The target was the HicB-like antitoxin of toxin-antitoxin system domain-containing protein from Pseudomonadota.

Target sequence: MLSYPVILTPDTNGTLLVTCPDLPEVTTFGEDEAEALARAVDALETMIAARIDDREDVPLPSEPGEGQRAVRLSALTAAKVLLYAEMRAQGVRKAELARRLHWHMPQVDRLIDLNHASRLDQIEAALAALGKRLDVTVKAA

Starting minibinder sequence: EEKKKLRKAKRYLMRFLAAMAQGDEEEAEKALEKAKEVAKESPEAMIKVLKDYAEKFGGLFGKALDKFLEVMKEALKQ

Folding the sequences together gives this model.
Amino acid sequence: MLSYPVILTPDTNGTLLVTCPDLPEVTTFGEDEAEALARAVDALETMIAARIDDREDVPLPSEPGEGQRAVRLSALTAAKVLLYAEMRAQGVRKAELARRLHWHMPQVDRLIDLNHASRLDQIEAALAALGKRLDVTVKAA
Amino acid sequence: EEKKKLRKAKRYLMRFLAAMAQGDEEEAEKALEKAKEVAKESPEAMIKVLKDYAEKFGGLFGKALDKFLEVMKEALKQ
Repeated sequence: MLSYPVILTPDTNGTLLVTCPDLPEVTTFGEDEAEALARAVDALETMIAARIDDREDVPLPSEPGEGQRAVRLSALTAAKVLLYAEMRAQGVRKAELARRLHWHMPQVDRLIDLNHASRLDQIEAALAALGKRLDVTVKAA
Repeated sequence: EEKKKLRKAKRYLMRFLAAMAQGDEEEAEKALEKAKEVAKESPEAMIKVLKDYAEKFGGLFGKALDKFLEVMKEALKQ
């Protein structure tokens, strides 16, 4: 599970500005706290996807500071981001991962494409090829 | 496909606003140039994003947003 801290700042027109200390390019807003947090998910996904497209590092979340809220990415998005982060950590490029899995490159492309609804078993197979596994926990809301 | 175009337009608007807030003029210029490309490729998506931000942002980013809007209006005329 990936939860990023966000900062909600009241704007002059009564809206809330949303920024993220771990991803400085995240800039969005909401008319109230609920909308601001919902729009923060889309903004985070947008900018994380942009970093993946540019083959850049995606910073892992910090702990929230005083007064900061946390925004949780969906389980599927989190799994894709963690797969990408593990590929970066091991220096394993898409072509090498595809070779290990006996897959074609587009299958790997889709696993790290945050706009694609990937199958969980394929994400698990890719992580296993990197020597990793997912652990899943259900928590109270 | 429409959601992808909207996110691409938002990507460069967000990068521009953040760069302006940090005083990073070089990054702001890069984001602005990429936004011009998006405006040419997907003018309707850029217009939707600009309307959304212009209707809801207050004064904290007012000058930066005004600059972005001005440049995009000129790019969209072409």

All structures and binding outcomes here were predictions drawn from modeled interfaces, not measurements.

The first mutant, D52->T/G59->H/F61->L, lowered predicted affinity relative to the template (the best design so far, initially the starting binder). T52 lost the salt bridge to target R39, and H59 lost glycine's backbone hydrogen bonds to target D11 and T12. L61 rested on target F29 instead of L17 and T27. Any of these changes could have contributed.

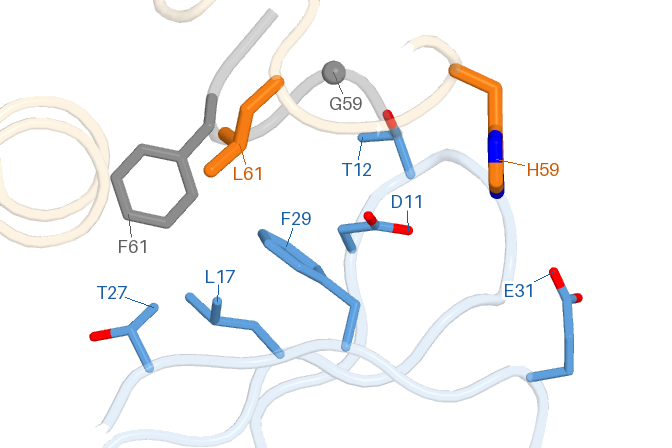
F61->L and G59->H, with old side chains in gray, new ones in orange, and target D11, T12, L17, T27 and F29 in blue. Only one of the repeated predictions is pictured each time, with dashes for its possible hydrogen bonds; the text follows the consensus of the predictions, so the two can differ.

With L60->F, predicted affinity decreased. The loop leucine had fitted against target D11 and L17 while its backbone hydrogen-bonded to D11. The mutant could not be placed reliably, so a poor fit for the larger ring was only an inference.

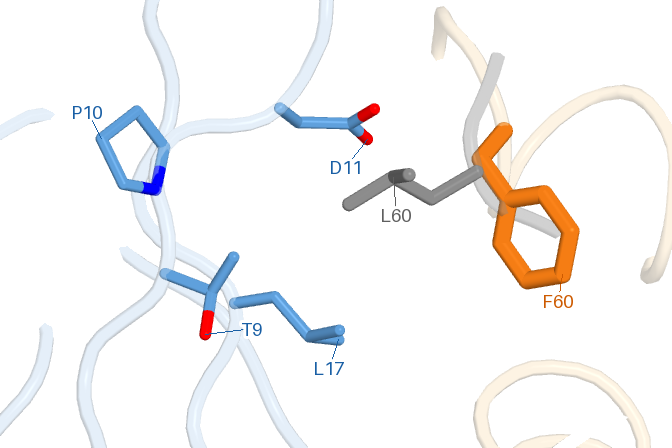
L60->F beside target T9, P10, D11 and L17.

G59->K reduced predicted affinity and left the binding mode uncertain. Glycine's backbone had bonded to target D11 and T12. A lysine might have been expected to suit the nearby aspartate, so the contacts did not explain the result.

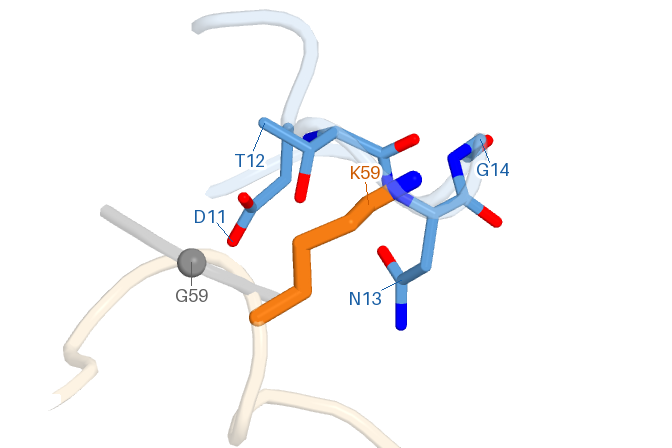
G59->K laid onto the template's pose, near target D11, T12, N13 and G14.

A18->N left predicted affinity essentially unchanged, and the edit was not kept. In helix 1, alanine's contact with target E25 gave way to contact with P24 and a hydrogen bond to T27. Binder R11 gained a salt bridge to target E25, but binder M14 left target A43 and M47. Gains and losses may have canceled.

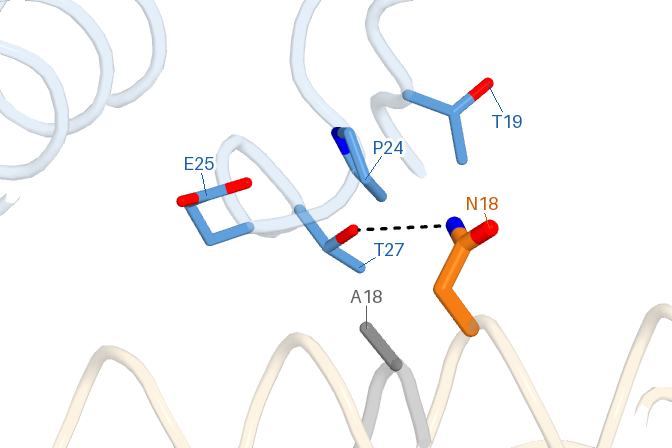
A18->N with target T19, P24, E25 and T27.

Predicted affinity fell sharply for F57->Q/G58->I/L60->M. In the template's loop, F57 had leaned on target F29 and L60 on target D11 and L17, while G58 only grazed the surface. No dependable complex emerged. Losing either nonpolar contact or glycine's backbone freedom could have unsettled the loop.

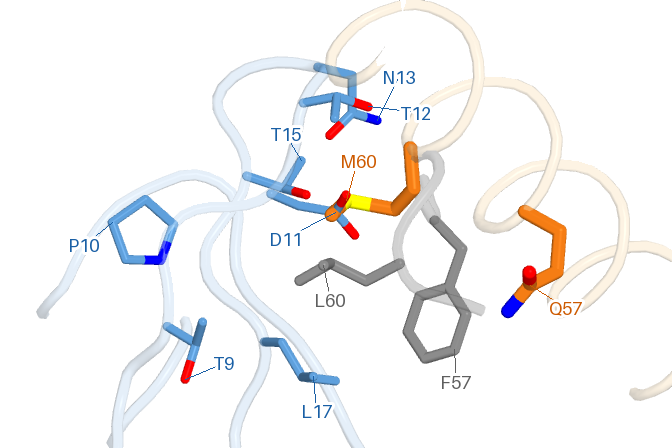
L60->M and F57->Q laid onto the template's pose, near target D11, N13, T15 and L17.

K10->H caused a large decrease in predicted affinity. The helix 1 lysine had formed a salt bridge with target D42. The mutant's placement was unresolved, but histidine is shorter and mostly neutral, and probably could not replace that pairing.

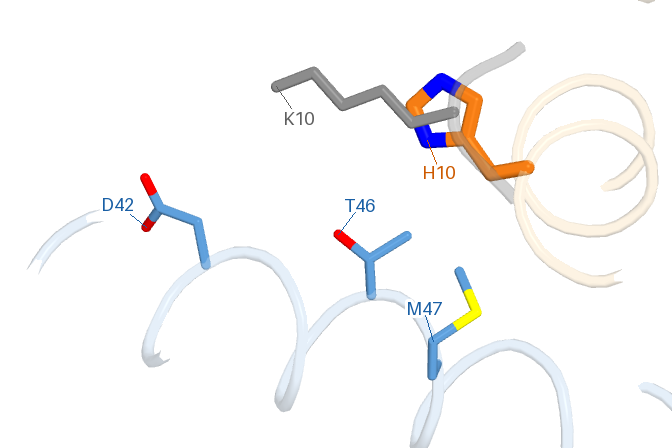
K10->H near target D42, T46 and M47.

For R15->H/D52->S/G58->S, predicted affinity dropped steeply, with no trustworthy pose. Binder R15 had lain against target M47, and binder D52 had paired with target R39. Removing those charges or restricting the loop at G58 might have been responsible, but the effects could not be separated.

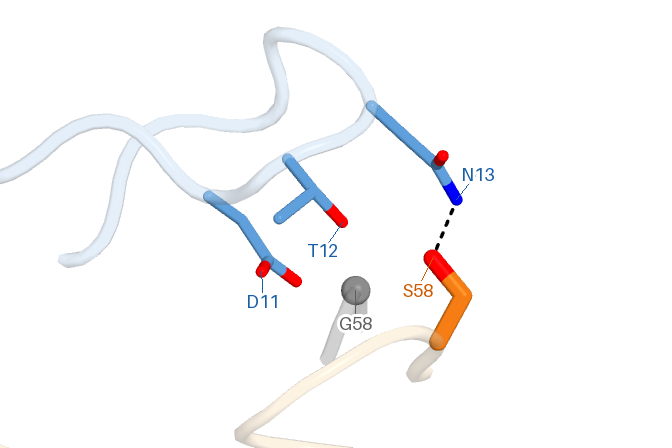
G58->S beside target D11, T12 and N13.

L60->N decreased predicted affinity. The binder shifted, and N60 settled against target F29, giving up leucine's contacts with target D11 and L17, including the backbone hydrogen bond. Together with the phenylalanine mutant, this suggested that the site preferred a nonpolar side chain of leucine's size and shape.

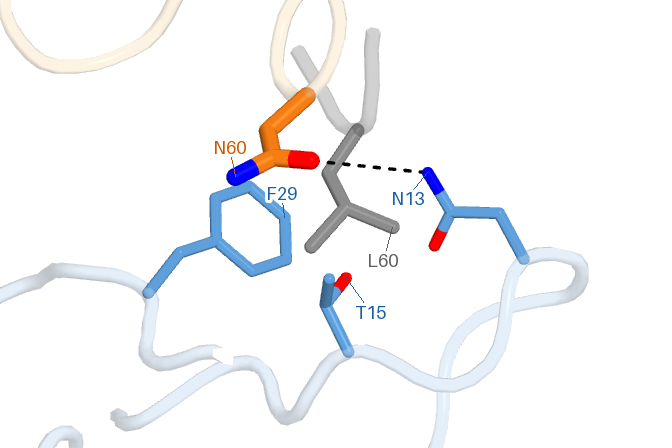
L60->N with the template laid onto the new pose, near target N13, T15 and F29.

K4->R/M14->Q/D52->E brought predicted affinity down markedly and gave no reliable arrangement. Binder M14 had nestled among target T27, A43, T46 and M47, a fairly nonpolar patch that a glutamine amide would probably suit poorly. However, the mutant also lengthened the acid paired with target R39 and changed the binder's peripheral K4, so the cause remained open.

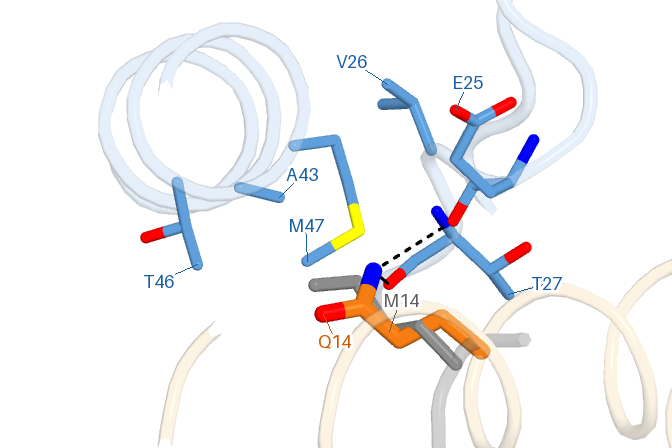
M14->Q among target V26, T27, A43, T46 and M47.

With F57->I, predicted affinity increased, and the mutant became the template. Isoleucine kept the contact with target F29. Elsewhere, binder M14 reached target V26 and binder K56 came against target R39, although binder R11 left target M47. The smaller branched side chain may have let the neighboring helices settle more snugly.

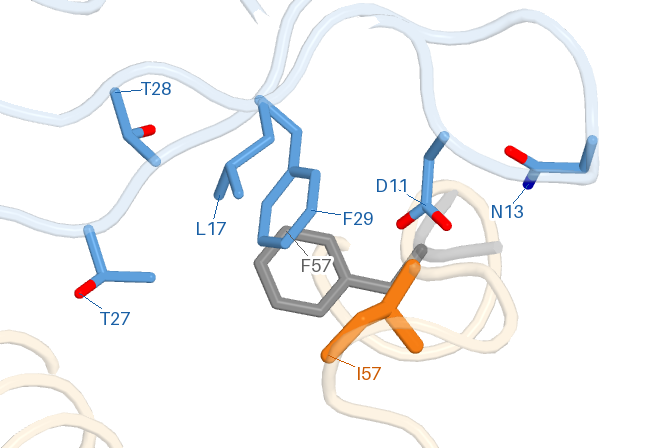
F57->I with target N13, L17, T27, T28 and F29.

I57->G lowered predicted affinity. Glycine lost the contact with target F29 and only brushed N13. Binder R7 also traded its salt bridges to target D42 and E45 for pairing with D53. Position 57 thus appeared to need some nonpolar bulk, though not an aromatic ring.

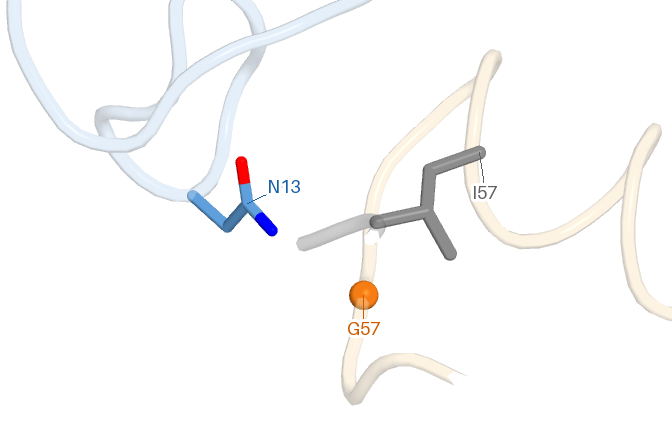
I57->G near target N13, with the template laid onto the new pose.

Predicted affinity declined with R7->K/M14->Y/R15->N. K7 lost arginine's salt bridges to target D42 and E45, and N15 lost the bridge that the template's R15 made to target D54. Y14 occupied much of methionine's patch and hydrogen-bonded to target D42. The lost charge pairs may have outweighed that bond, though tyrosine was not tested alone.

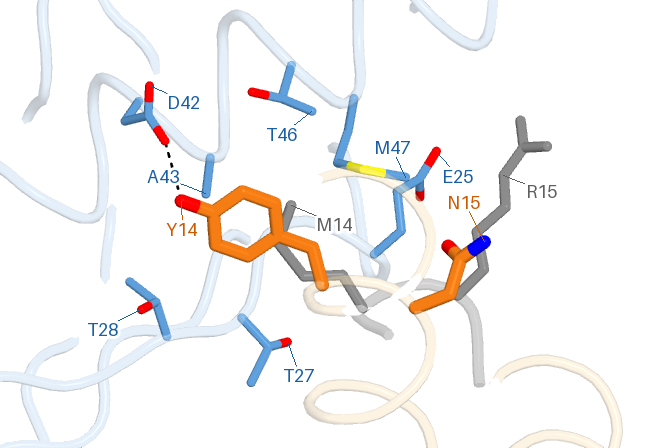
M14->Y and R15->N with target E25, T28, D42, A43, T46 and M47.

Q22->I/E55->W/K56->R produced a large drop in predicted affinity. Binder Q22 and E55 had made little or no contact, whereas K56 had lain against target F29 and R39, with backbone hydrogen bonds involving target N13 and T15. The binder moved, and none of the new residues held a lasting contact. Position 56 was a plausible but unproven cause.

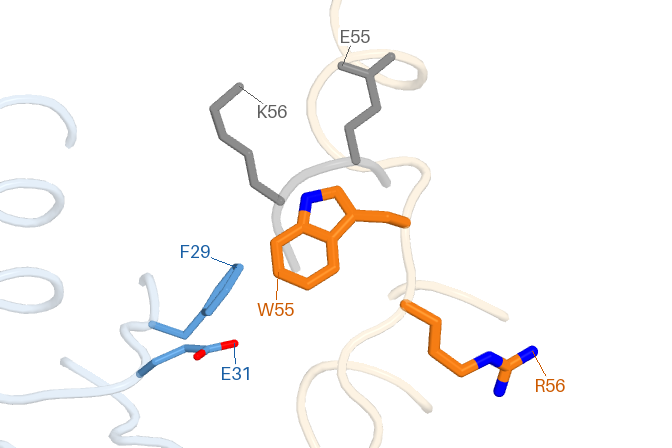
K56->R and E55->W near target F29 and E31, with the template laid onto the new pose.

R11->H/Y53->L/L60->S greatly decreased predicted affinity. In an altered pose, H11 touched target E25, M47 and A50 but lacked arginine's salt bridge to target D53. L53 lost tyrosine's hydrogen bond to the target T27 backbone and most of its contact with F29. S60 hydrogen-bonded to target D11 without leucine's packing. The cost may have been shared among these sites.

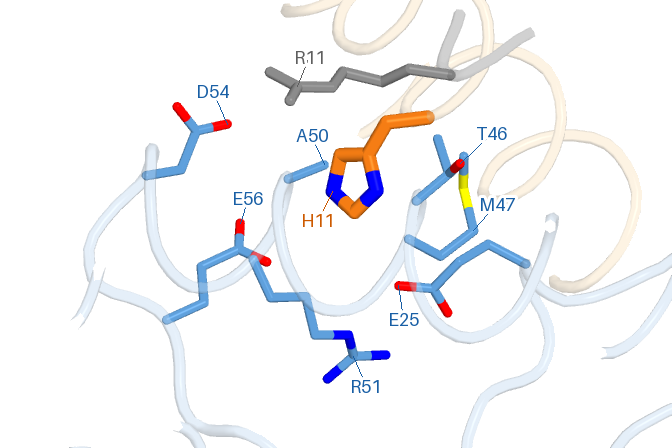
R11->H among target E25, M47, A50 and D54.

G59->E raised predicted affinity and joined I57 in the template. Glutamate preserved the backbone hydrogen bonds to target D11 and T12 and added packing against T12, while binder K56 gained a salt bridge to target E31. Since lysine had lowered predicted affinity here, the benefit probably depended on glutamate's shape or charge rather than on simply adding a side chain.

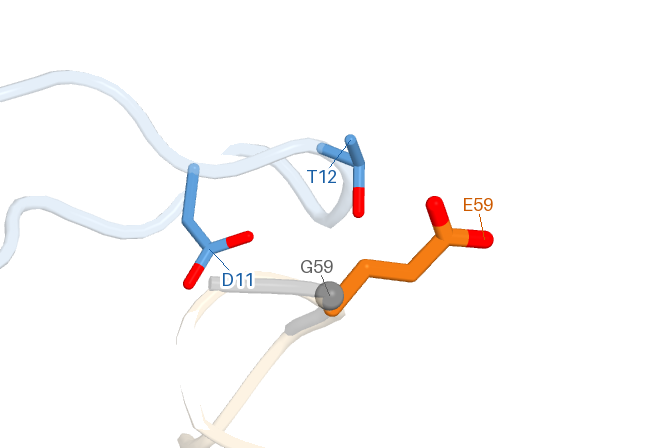
G59->E beside target D11 and T12.

After K56->E, predicted affinity fell far below the template's. Lysine had formed salt bridges with target E31 and E35. No convincing complex was found, but reversing the charge likely turned that attraction into repulsion, despite the nearby target R39.

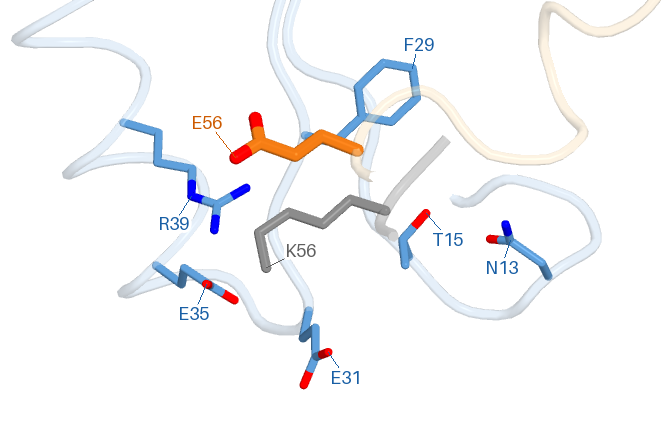
K56->E near target F29, E31, E35 and R39.

K4->R/R15->K/E27->K increased predicted affinity, and all three edits were kept. R4 retained the salt bridge to target D113 and the contact with N115. K15 maintained arginine's interactions with target M47 and D54 and also reached E25. Binder position 27 made no persistent contact before or after. Added positive charge may have suited the acidic target, but no edit could be credited individually.

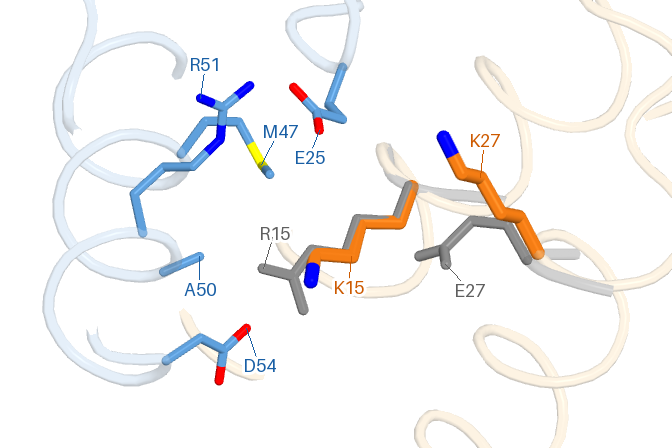
R15->K and E27->K with target E25, M47, A50, R51 and D54.

The best design carried K4->R/R15->K/E27->K/F57->I/G59->E, and its predicted affinity was far higher than the starting binder's, with a confidently modeled interface.

Final sequence: EEKRKLRKAKRYLMKFLAAMAQGDEEKAEKALEKAKEVAKESPEAMIKVLKDYAEKIGELFGKALDKFLEVMKEALKQ

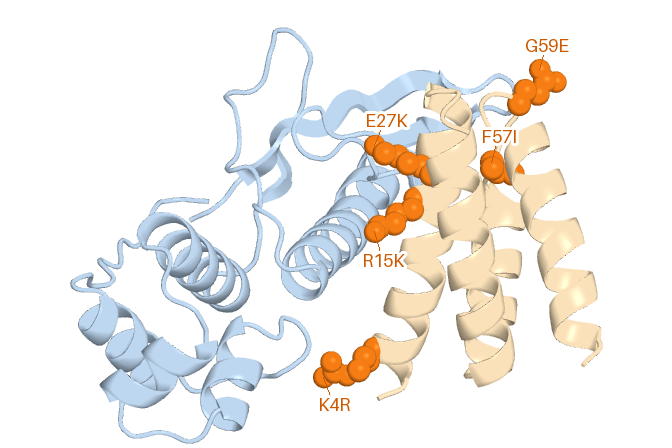
The whole final complex, with the target in pale blue, the binder in pale orange, and side chains that differ from the start as orange spheres.

Overall, the predictions favored a nonpolar center bordered by basic side chains. On helix 1, binder M14 covered target V26, T27, A43, T46 and M47. Around it, binder R4 paired with target D113, R7 with target D42 and E45, K10 with target D42, R11 with target D53, and K15 with target D54. On helix 3, the preferred design set K56 against target E31 and E35, D52 against target R39, and Y53 against target T27 and F29. In the loop, the models favored isoleucine at 57 for target F29, glutamate at 59 for target T12, and leucine at 60 for target D11 and L17, with binder F61 retained alongside.

Single edits argued most strongly against histidine at binder position 10 and an acid at 56, and also against glycine at 57, lysine at 59, and phenylalanine or asparagine at 60. Replacing binder R7, R11, M14, D52, Y53, G58 or F61 accompanied lower predicted affinity too, but these were changed only in combined mutants, so the case for keeping each was less certain.